Biochemist: Which surface does the nanobody cover on this OB domain-containing protein from Pseudomonadota?

The target sequence: MTIRSHAAGLTTTEQIGQEISIAGWVNRRRDHGGVIFIDLRDKHGFVQVVCDPDRKDVFSLAESVRNEFCIQVKGLVRARPTGTENLDLITGKIEILCKELVI

The starting nanobody: QVQLVESGGGLVQAGGSLRLSCAASGFTFSRAITYWYRQAPGKEREWVAAISSRSGYTRYADSVKGRFTISRDNAKNTVYLQMNSLKPEDTAVYYCNVRSFEDTPYAEYYWGQGTQVTVSA

In silico complex, binder last:
Amino acid sequence: MTIRSHAAGLTTTEQIGQEISIAGWVNRRRDHGGVIFIDLRDKHGFVQVVCDPDRKDVFSLAESVRNEFCIQVKGLVRARPTGTENLDLITGKIEILCKELVI
Amino acid sequence: QVQLVESGGGLVQAGGSLRLSCAASGFTFSRAITYWYRQAPGKEREWVAAISSRSGYTRYADSVKGRFTISRDNAKNTVYLQMNSLKPEDTAVYYCNVRSFEDTPYAEYYWGQGTQVTVSA
């Protein structure tokens, strides 16, 4: 069964608590103390994807992505921790907890 | 209600060792990562080490690699930082911090109050 994907750049607080599928390309990959953050971009903008090092298969793939790679992500929409919001972005109050990543 | 309490800091001569503890109370994480950070007077807070809740993943800053070891005791809900071969440059307040990866609609992020480490020449 095909689940409707959402536009990565249009994901908002309305999706908090939902598991969604998004696609786009890697705008930036960052490693912050062993957690990988991916800015996943589409034509509407980008959303921050967060990769847990204990999800070893997903994390290994996240370590291998580079800027401009095309990827698909399935994950849980969560509110960002208090004080970490980016109000300049449509997606700035949420993050995607990555559960599946396909290059 | 949620608390992270660091302990084990103190004054030590260069070349010495200390073990820091970060004890968690008021919660239990099945999926999380615990960090140690440090901040010297007048400097930016800097990341030191990380350990995942399942202990399959550890990472260190280059400045401490080979000298510091992070570990976890799940029965005590405590993370440790063993600091060996200490240098005056390691003088700082050391903080623990936890980021949650639970399948919940809200990401959780907690800081401890810090413990002072002073390394004399």

Structural biologist: It covers a sheet face and the surrounding loops, including the target's stretches from Asp31 to Phe37, Val50 to Arg55 and Arg78 to Pro81. Numbering runs sequentially along each chain, without an antibody scheme. All structures and outcomes here are predictions from models, untested by experiment.

Biochemist: The swaps are all in the binder, starting with p.Arg99Tyr + p.Tyr106Ile in CDR3. What changes?

Structural biologist: Arg99 rests on the target's Phe37 and pairs with Glu95, but lies near the like-charged Arg78; Tyr106 packs against Ala79. The variant comes out ahead in the prediction and becomes the working design. Tyr99 contacts the target's Val50 and Pro81 and hydrogen-bonds to Glu95, while Ile106 only grazes Ala79. Removing repulsion while keeping a polar partner for Glu95 plausibly helps, though neither swap is isolated.

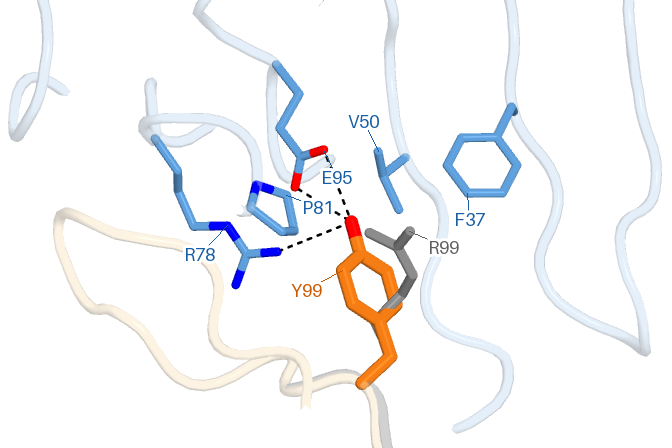
The p.Arg99Tyr site with target Phe37, Val50, Arg78, Pro81 and Glu95, showing the old side chain in gray, the new in orange and target residues in blue. Only one of the repeated predictions is pictured each time, with dashes for its possible hydrogen bonds; the description keeps to bonds found in a majority of the models.

Biochemist: What about p.Tyr35Gly + p.Ile106Pro?

Structural biologist: Tyr35, in CDR1, hydrogen-bonds to the target's His32 backbone and packs on His32 and Gly33; Ile106 brushes Ala79. Predicted affinity falls. Neither replacement keeps a steady contact, and the binder loses hydrogen bonds from Tyr37 to His32 and from Pro105 to Ala79, suggesting both regions loosen.

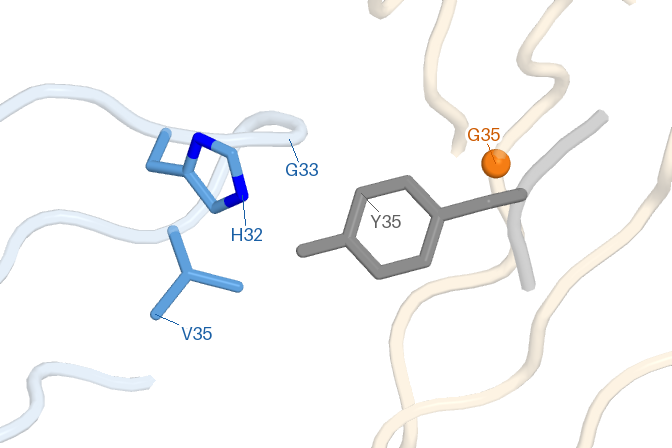
The p.Tyr35Gly site with target His32, Gly33 and Val35.

Biochemist: And p.Ala50Arg + p.Arg54Thr in CDR2?

Structural biologist: Ala50 just reaches the target's Gly33, and Arg54 lies against Asp54, bonding through its backbone. This variant is far inferior by the score. Thr54 adds a hydrogen bond to Asp54, and Arg50 presses on Gly33 and Gly34, but the binder's Tyr35 and Tyr37 lose their bonds to His32. Arginine may crowd that loop.

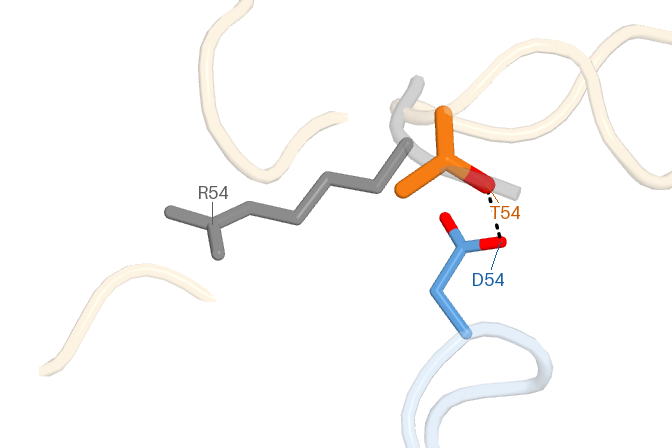
The p.Arg54Thr site with target Asp54.

Biochemist: How does p.Arg54Ser + p.Pro105Ser fare?

Structural biologist: Arg54 leans on the target's Asp54, and Pro105 bonds backbone to backbone with Ala79. The pair comes out behind in the prediction. Both backbone bonds survive and Ser54 adds a hydrogen bond to Asp54, but the binder's Ser55 loses its hold on that aspartate. Giving up a positive charge beside it may also cost something.

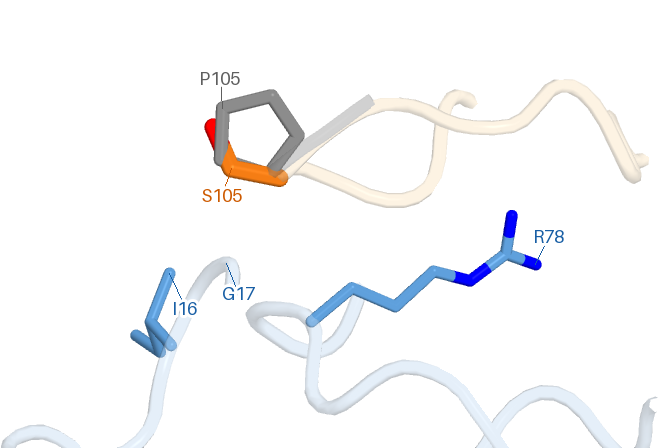
The p.Pro105Ser site with target Ile16, Gly17 and Arg78.

Biochemist: What happens with p.Pro105Ile + p.Ala107Gln?

Structural biologist: Both original CDR3 residues make backbone bonds with the target's Ala79, and Ala107 also sits against Pro81. Predicted affinity falls sharply, and no reliable pose emerges. There are no new contacts to read, but larger side chains could obstruct such close backbone pairing.

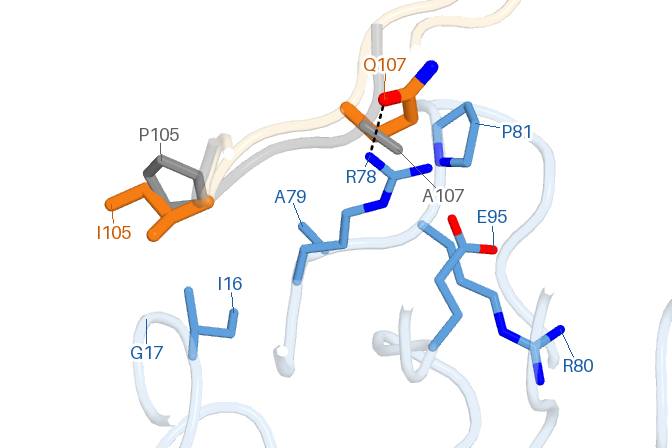
The p.Pro105Ile + p.Ala107Gln sites with target Arg78, Ala79, Arg80 and Pro81.

Biochemist: And p.Ala107Val + p.Tyr109Leu?

Structural biologist: Ala107 and Tyr109 both touch the target's Pro81, with Ala107 also bonded to Ala79. The variant comes out far behind in the prediction, and its placement is uncertain. Branched valine may fit poorly so near the target's backbone, although Leu109 could contribute.

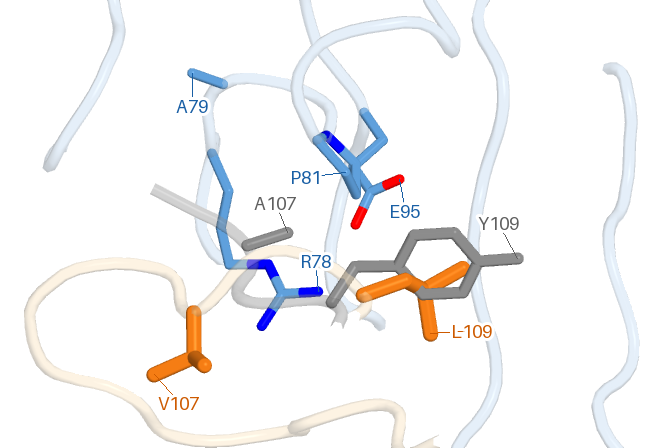
The p.Ala107Val + p.Tyr109Leu variant laid onto the earlier pose, with target Arg78, Ala79 and Pro81.

Biochemist: What does p.Ser52Asn + p.Ala107Leu do?

Structural biologist: Ser52 in CDR2 hydrogen-bonds to the target's Asp54, while Ala107 meets Ala79 and Pro81. By the score, the result is much inferior. Asn52 keeps its bond, but the binder's Ser53 and Arg54 lose their backbone bonds to Asp54. Leu107 packs on Arg78 and Pro81 without the Ala79 bond. Added bulk seems to disturb backbone contacts at both sites.

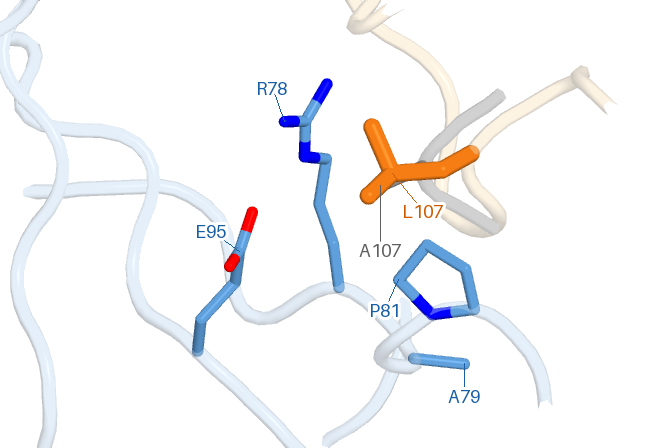
The p.Ala107Leu site with target Arg78, Ala79 and Pro81.

Biochemist: How about p.Tyr99Leu + p.Ile106Asp?

Structural biologist: Tyr99 engages the target's Val50, Pro81 and Glu95, and Ile106 skims Ala79. Predicted affinity falls. Leu99 hardly reaches Arg78 and Pro81, Asp106 forms no salt bridge with nearby Arg78, and the binder's Glu102 loses its backbone bond to that arginine. Leucine probably lacks the reach and polar tip this site favors.

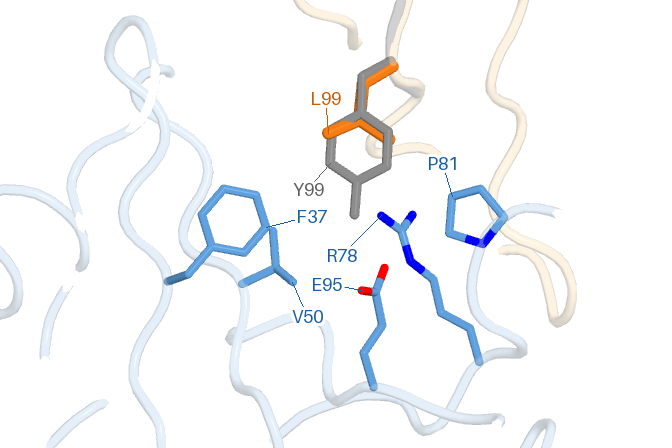
The p.Tyr99Leu site with target Val50, Arg78, Pro81 and Glu95.

Biochemist: And p.Ser53Lys + p.Ala107Ser?

Structural biologist: Ser53 bonds through its backbone to the target's Asp54; Ala107 lies against Ala79 and Pro81. The prediction puts this variant far behind, without a trustworthy pose. Serine is barely larger than alanine, so either its polarity is unwelcome or the long Lys53 disrupts CDR2.

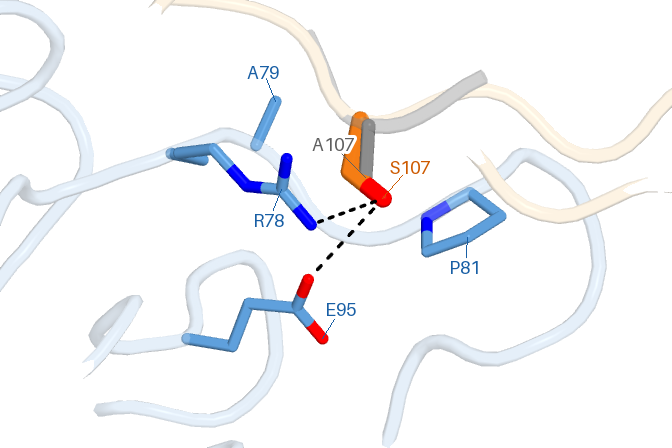
The p.Ala107Ser site with target Arg78, Ala79 and Pro81.

Biochemist: What comes of p.Arg31Thr + p.Tyr57Leu?

Structural biologist: Arg31 in CDR1 sits near the target's like-charged Arg55, and Tyr57 in CDR2 covers Gly34, Pro53 and Phe59. Predicted affinity is about unchanged, so the working design stays. Thr31 makes no lasting contact, and Leu57 keeps only Phe59. Relief from repulsion might offset lost packing, or neither position matters much.

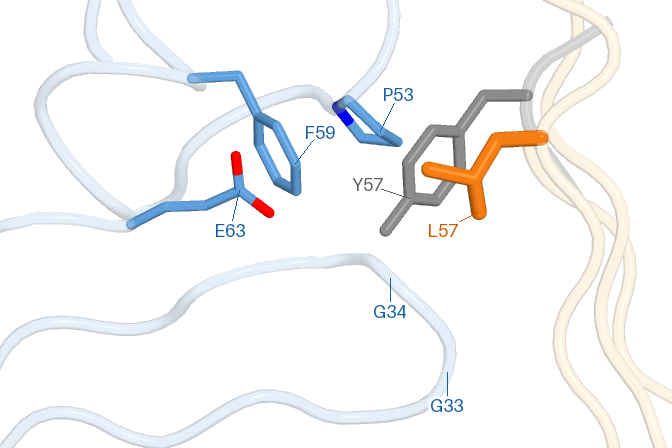
The p.Tyr57Leu site with target Gly34, Pro53 and Phe59.

Biochemist: And p.Thr104Ile + p.Ala107Trp?

Structural biologist: Thr104 lightly touches the target's Leu76 and Arg78, while Ala107 adjoins Ala79 and Pro81. The variant is far inferior by the score and has no dependable pose. Every replacement of Ala107 so far accompanies a large predicted loss, which suggests a tight fit for its methyl group, though each comes with another swap.

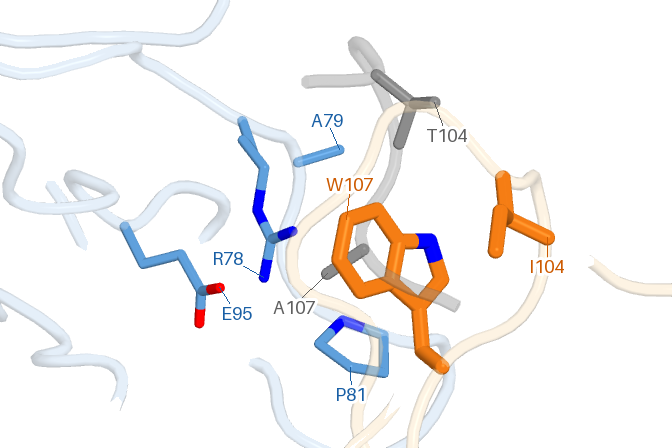
The p.Thr104Ile + p.Ala107Trp variant laid onto the earlier pose, with target Arg78, Ala79 and Pro81.

Biochemist: What about p.Ile33Val + p.Arg59Leu?

Structural biologist: Ile33 in CDR1 packs against the target's Val35, and Arg59 in CDR2 forms a salt bridge with Asp31. The variant comes out behind in the prediction. Val33 retains Val35 and adds Pro53, whereas Leu59 rests on Gly33 and cannot pair with Asp31. The lost charge pair is the likelier cause.

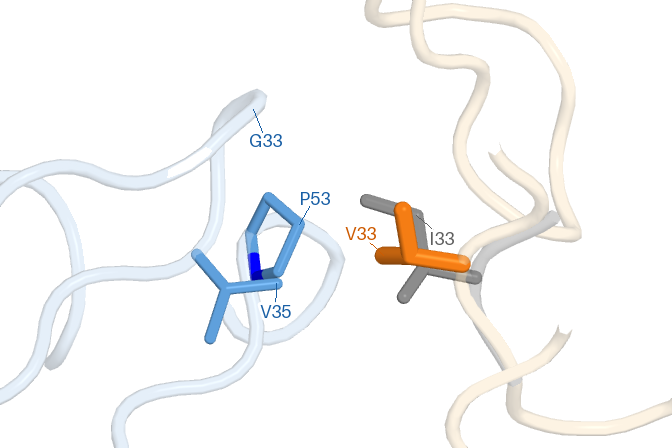
The p.Ile33Val site with target Gly33, Val35 and Pro53.

Biochemist: How does p.Tyr99Phe + p.Tyr109Met turn out?

Structural biologist: Both tyrosines touch the target's Pro81, and Tyr99 also contacts Val50 and bonds to Glu95. Predicted affinity falls steeply. Phe99 packs on Phe37 and Val50 with no hydroxyl for Glu95, while Met109 retains Pro81. The missing bond may matter, but Leu99 also lacks it and its variant loses less, so the contacts don't explain the size of this drop.

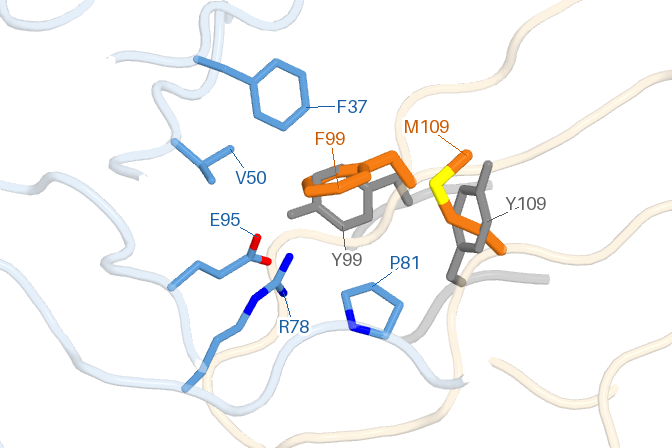
The p.Tyr99Phe + p.Tyr109Met sites with target Phe37, Val50, Pro81 and Glu95.

Biochemist: And p.Ser55Leu + p.Phe101Leu?

Structural biologist: Ser55 in CDR2 hydrogen-bonds to the target's Asp54, and Phe101 in CDR3 spreads over Val35, Val50, Asp52, Pro53 and Leu97. The variant is superior by the score, and both swaps enter the working design. Leu55 keeps the backbone bond and packs on Asp54 and Lys56, while Leu101 touches only Asp52. The binder's framework Trp47 gains His32. New packing may outweigh what is lost, but the credit cannot be divided.

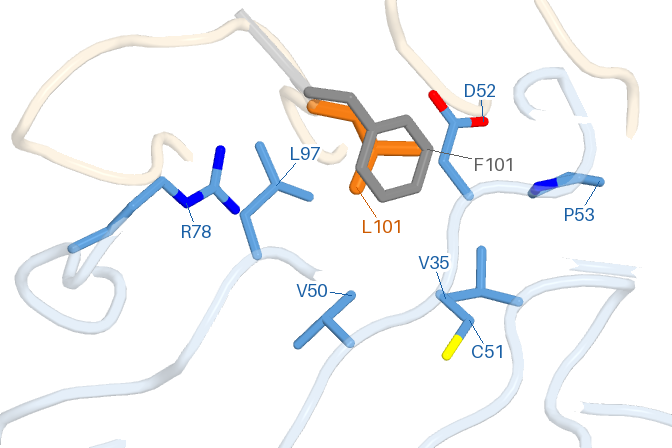
The p.Phe101Leu site with target Val35, Val50, Asp52, Pro53 and Leu97.

Biochemist: What follows from p.Gly56Arg + p.Pro105Ala?

Structural biologist: Gly56 in CDR2 grazes the target's Asp54, and Pro105 has its backbone bond to Ala79. The variant comes out level in the prediction and is not kept. Arg56 remains peripheral, and Ala105 preserves the bond, which apparently needs no proline ring.

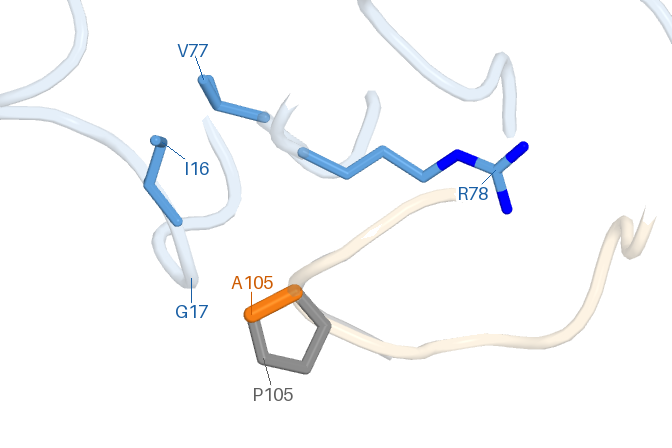
The p.Pro105Ala site with target Ile16, Gly17, Val77 and Arg78.

Biochemist: And p.Arg31Glu + p.Tyr35Val in CDR1?

Structural biologist: In this working design, Arg31 pairs with the target's Asp52 while lying near Arg55; Tyr35 holds His32 and Gly33. Predicted affinity falls a long way. Glu31 finds no stable partner, and Val35 scarcely reaches His32 and Gly34. Losing tyrosine's hydrogen bond probably hurts, and Asp52 may repel the glutamate.

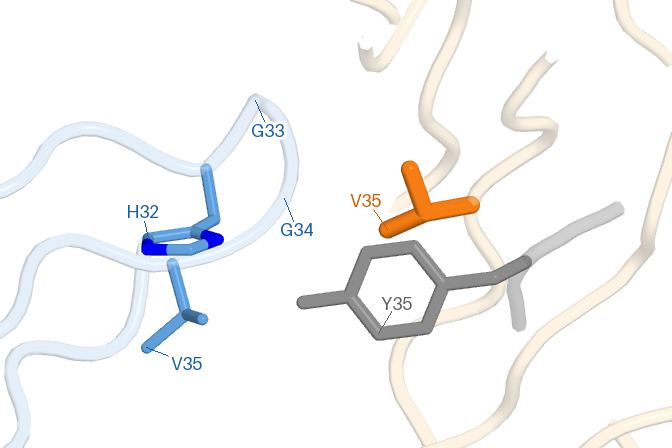
The p.Tyr35Val site with target His32, Gly33 and Gly34.

Biochemist: What about p.Tyr35Leu + p.Leu101His?

Structural biologist: Tyr35 bonds to the target's His32 backbone, and Leu101 lies against Asp52. The variant lands far behind in the prediction, with no convincing pose. That fits the other losses accompanying Tyr35 swaps, though polar histidine might also suit the largely nonpolar surroundings of position 101 poorly.

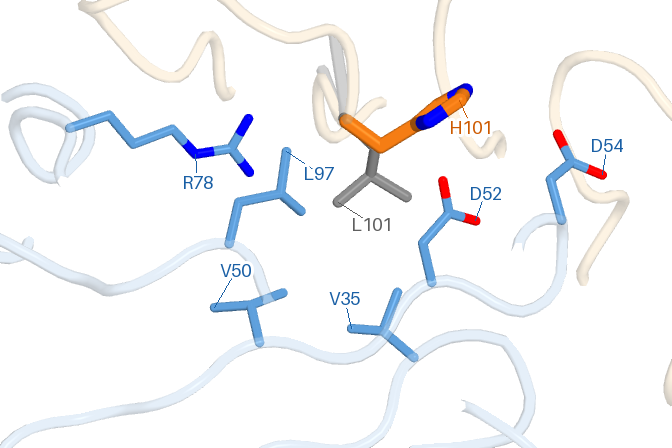
The p.Leu101His site with target Val35, Val50, Asp52 and Leu97.

Biochemist: How does p.Arg59Phe + p.Leu101Phe compare?

Structural biologist: Here Arg59 bridges to the target's Asp31 and Glu63 and rests on Gly33 and Gly34; Leu101 touches Asp52. By the score, the variant is inferior. Phe59 packs on those glycines and Pro53, and Phe101 regains broad contact, including Val35, Val50 and Leu97. But Arg59's salt bridges vanish, as do the binder's links from Arg31 to Asp52 and from Tyr35 to the His32 backbone. Extra packing seemingly cannot replace them.

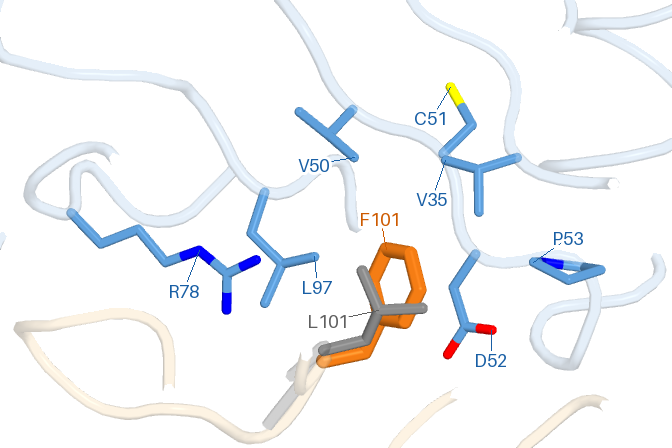
The p.Leu101Phe site with target Val35, Val50, Cys51, Asp52 and Leu97.

Biochemist: And p.Tyr57Leu + p.Tyr109Ser?

Structural biologist: Tyr57 contacts the target's Pro53 and Phe59, and Tyr109 contacts Pro81 and Thr84. Predicted affinity rises, making this the working design. Leu57 keeps Pro53 and Ser109 keeps Pro81. Elsewhere, the binder's Tyr99 gains a hydrogen bond to Arg78, Ala107 packs on Arg78, and Asp103 packs on Lys99. A smaller residue at 109 may let CDR3 settle closer, though neither swap appears alone.

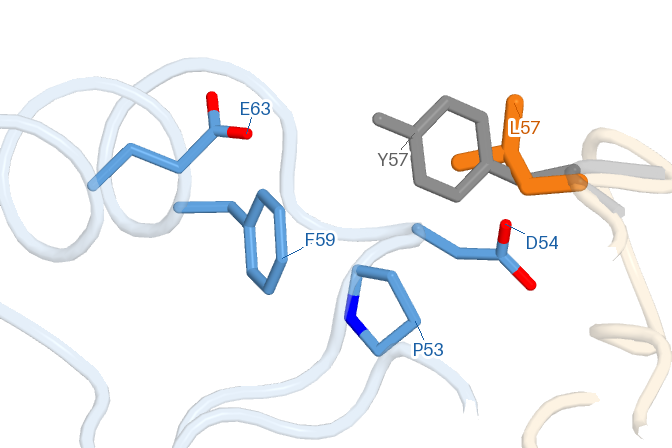
The p.Tyr57Leu site with target Pro53, Asp54, Phe59 and Glu63.

Biochemist: Which design is best overall?

Structural biologist: That one, carrying p.Ser55Leu + p.Tyr57Leu + p.Arg99Tyr + p.Phe101Leu + p.Tyr106Ile + p.Tyr109Ser. It comes out far ahead of the start in the prediction, with a confidently modelled interface.

Its sequence: QVQLVESGGGLVQAGGSLRLSCAASGFTFSRAITYWYRQAPGKEREWVAAISSRLGLTRYADSVKGRFTISRDNAKNTVYLQMNSLKPEDTAVYYCNVYSLEDTPIAESYWGQGTQVTVSA

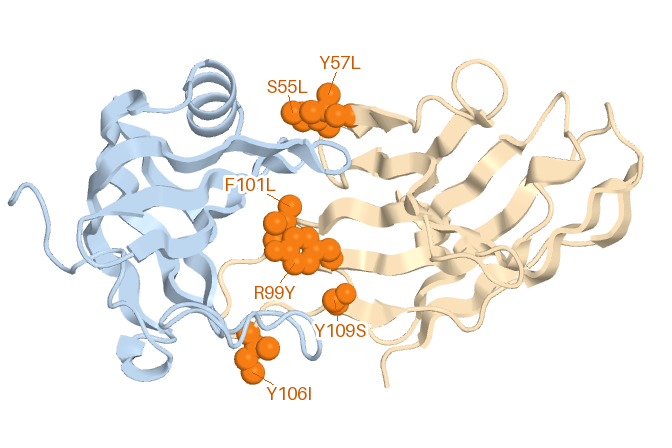
The whole final complex, with the target pale blue, the binder pale orange and side chains differing from the start as orange spheres.

Biochemist: So what does this target want from a binder?

Structural biologist: With the caution that the swaps come in pairs, the predictions favor tyrosine at binder position 99, offering a ring to the target's Val50 and Pro81 and a hydroxyl to Glu95. They favor a compact alanine at 107, where the CDR3 backbone pairs with Ala79.

The target's His32 loop suits the binder's Tyr35 and Tyr37, with a small residue at 50, and its Asp31 suits arginine at 59. Its Asp54 takes hydrogen bonds from Ser52 and the following CDR2 backbone, while its Arg55 and Lys99 pair with the binder's Asp103. Leucine serves at binder positions 55, 57 and 101, and serine at 109, so large rings are not needed everywhere.

The predictions argue against adding bulk at binder positions 50 or 107, removing the tyrosines at 35 or 99, and trading Arg59's charge for nonpolar contact.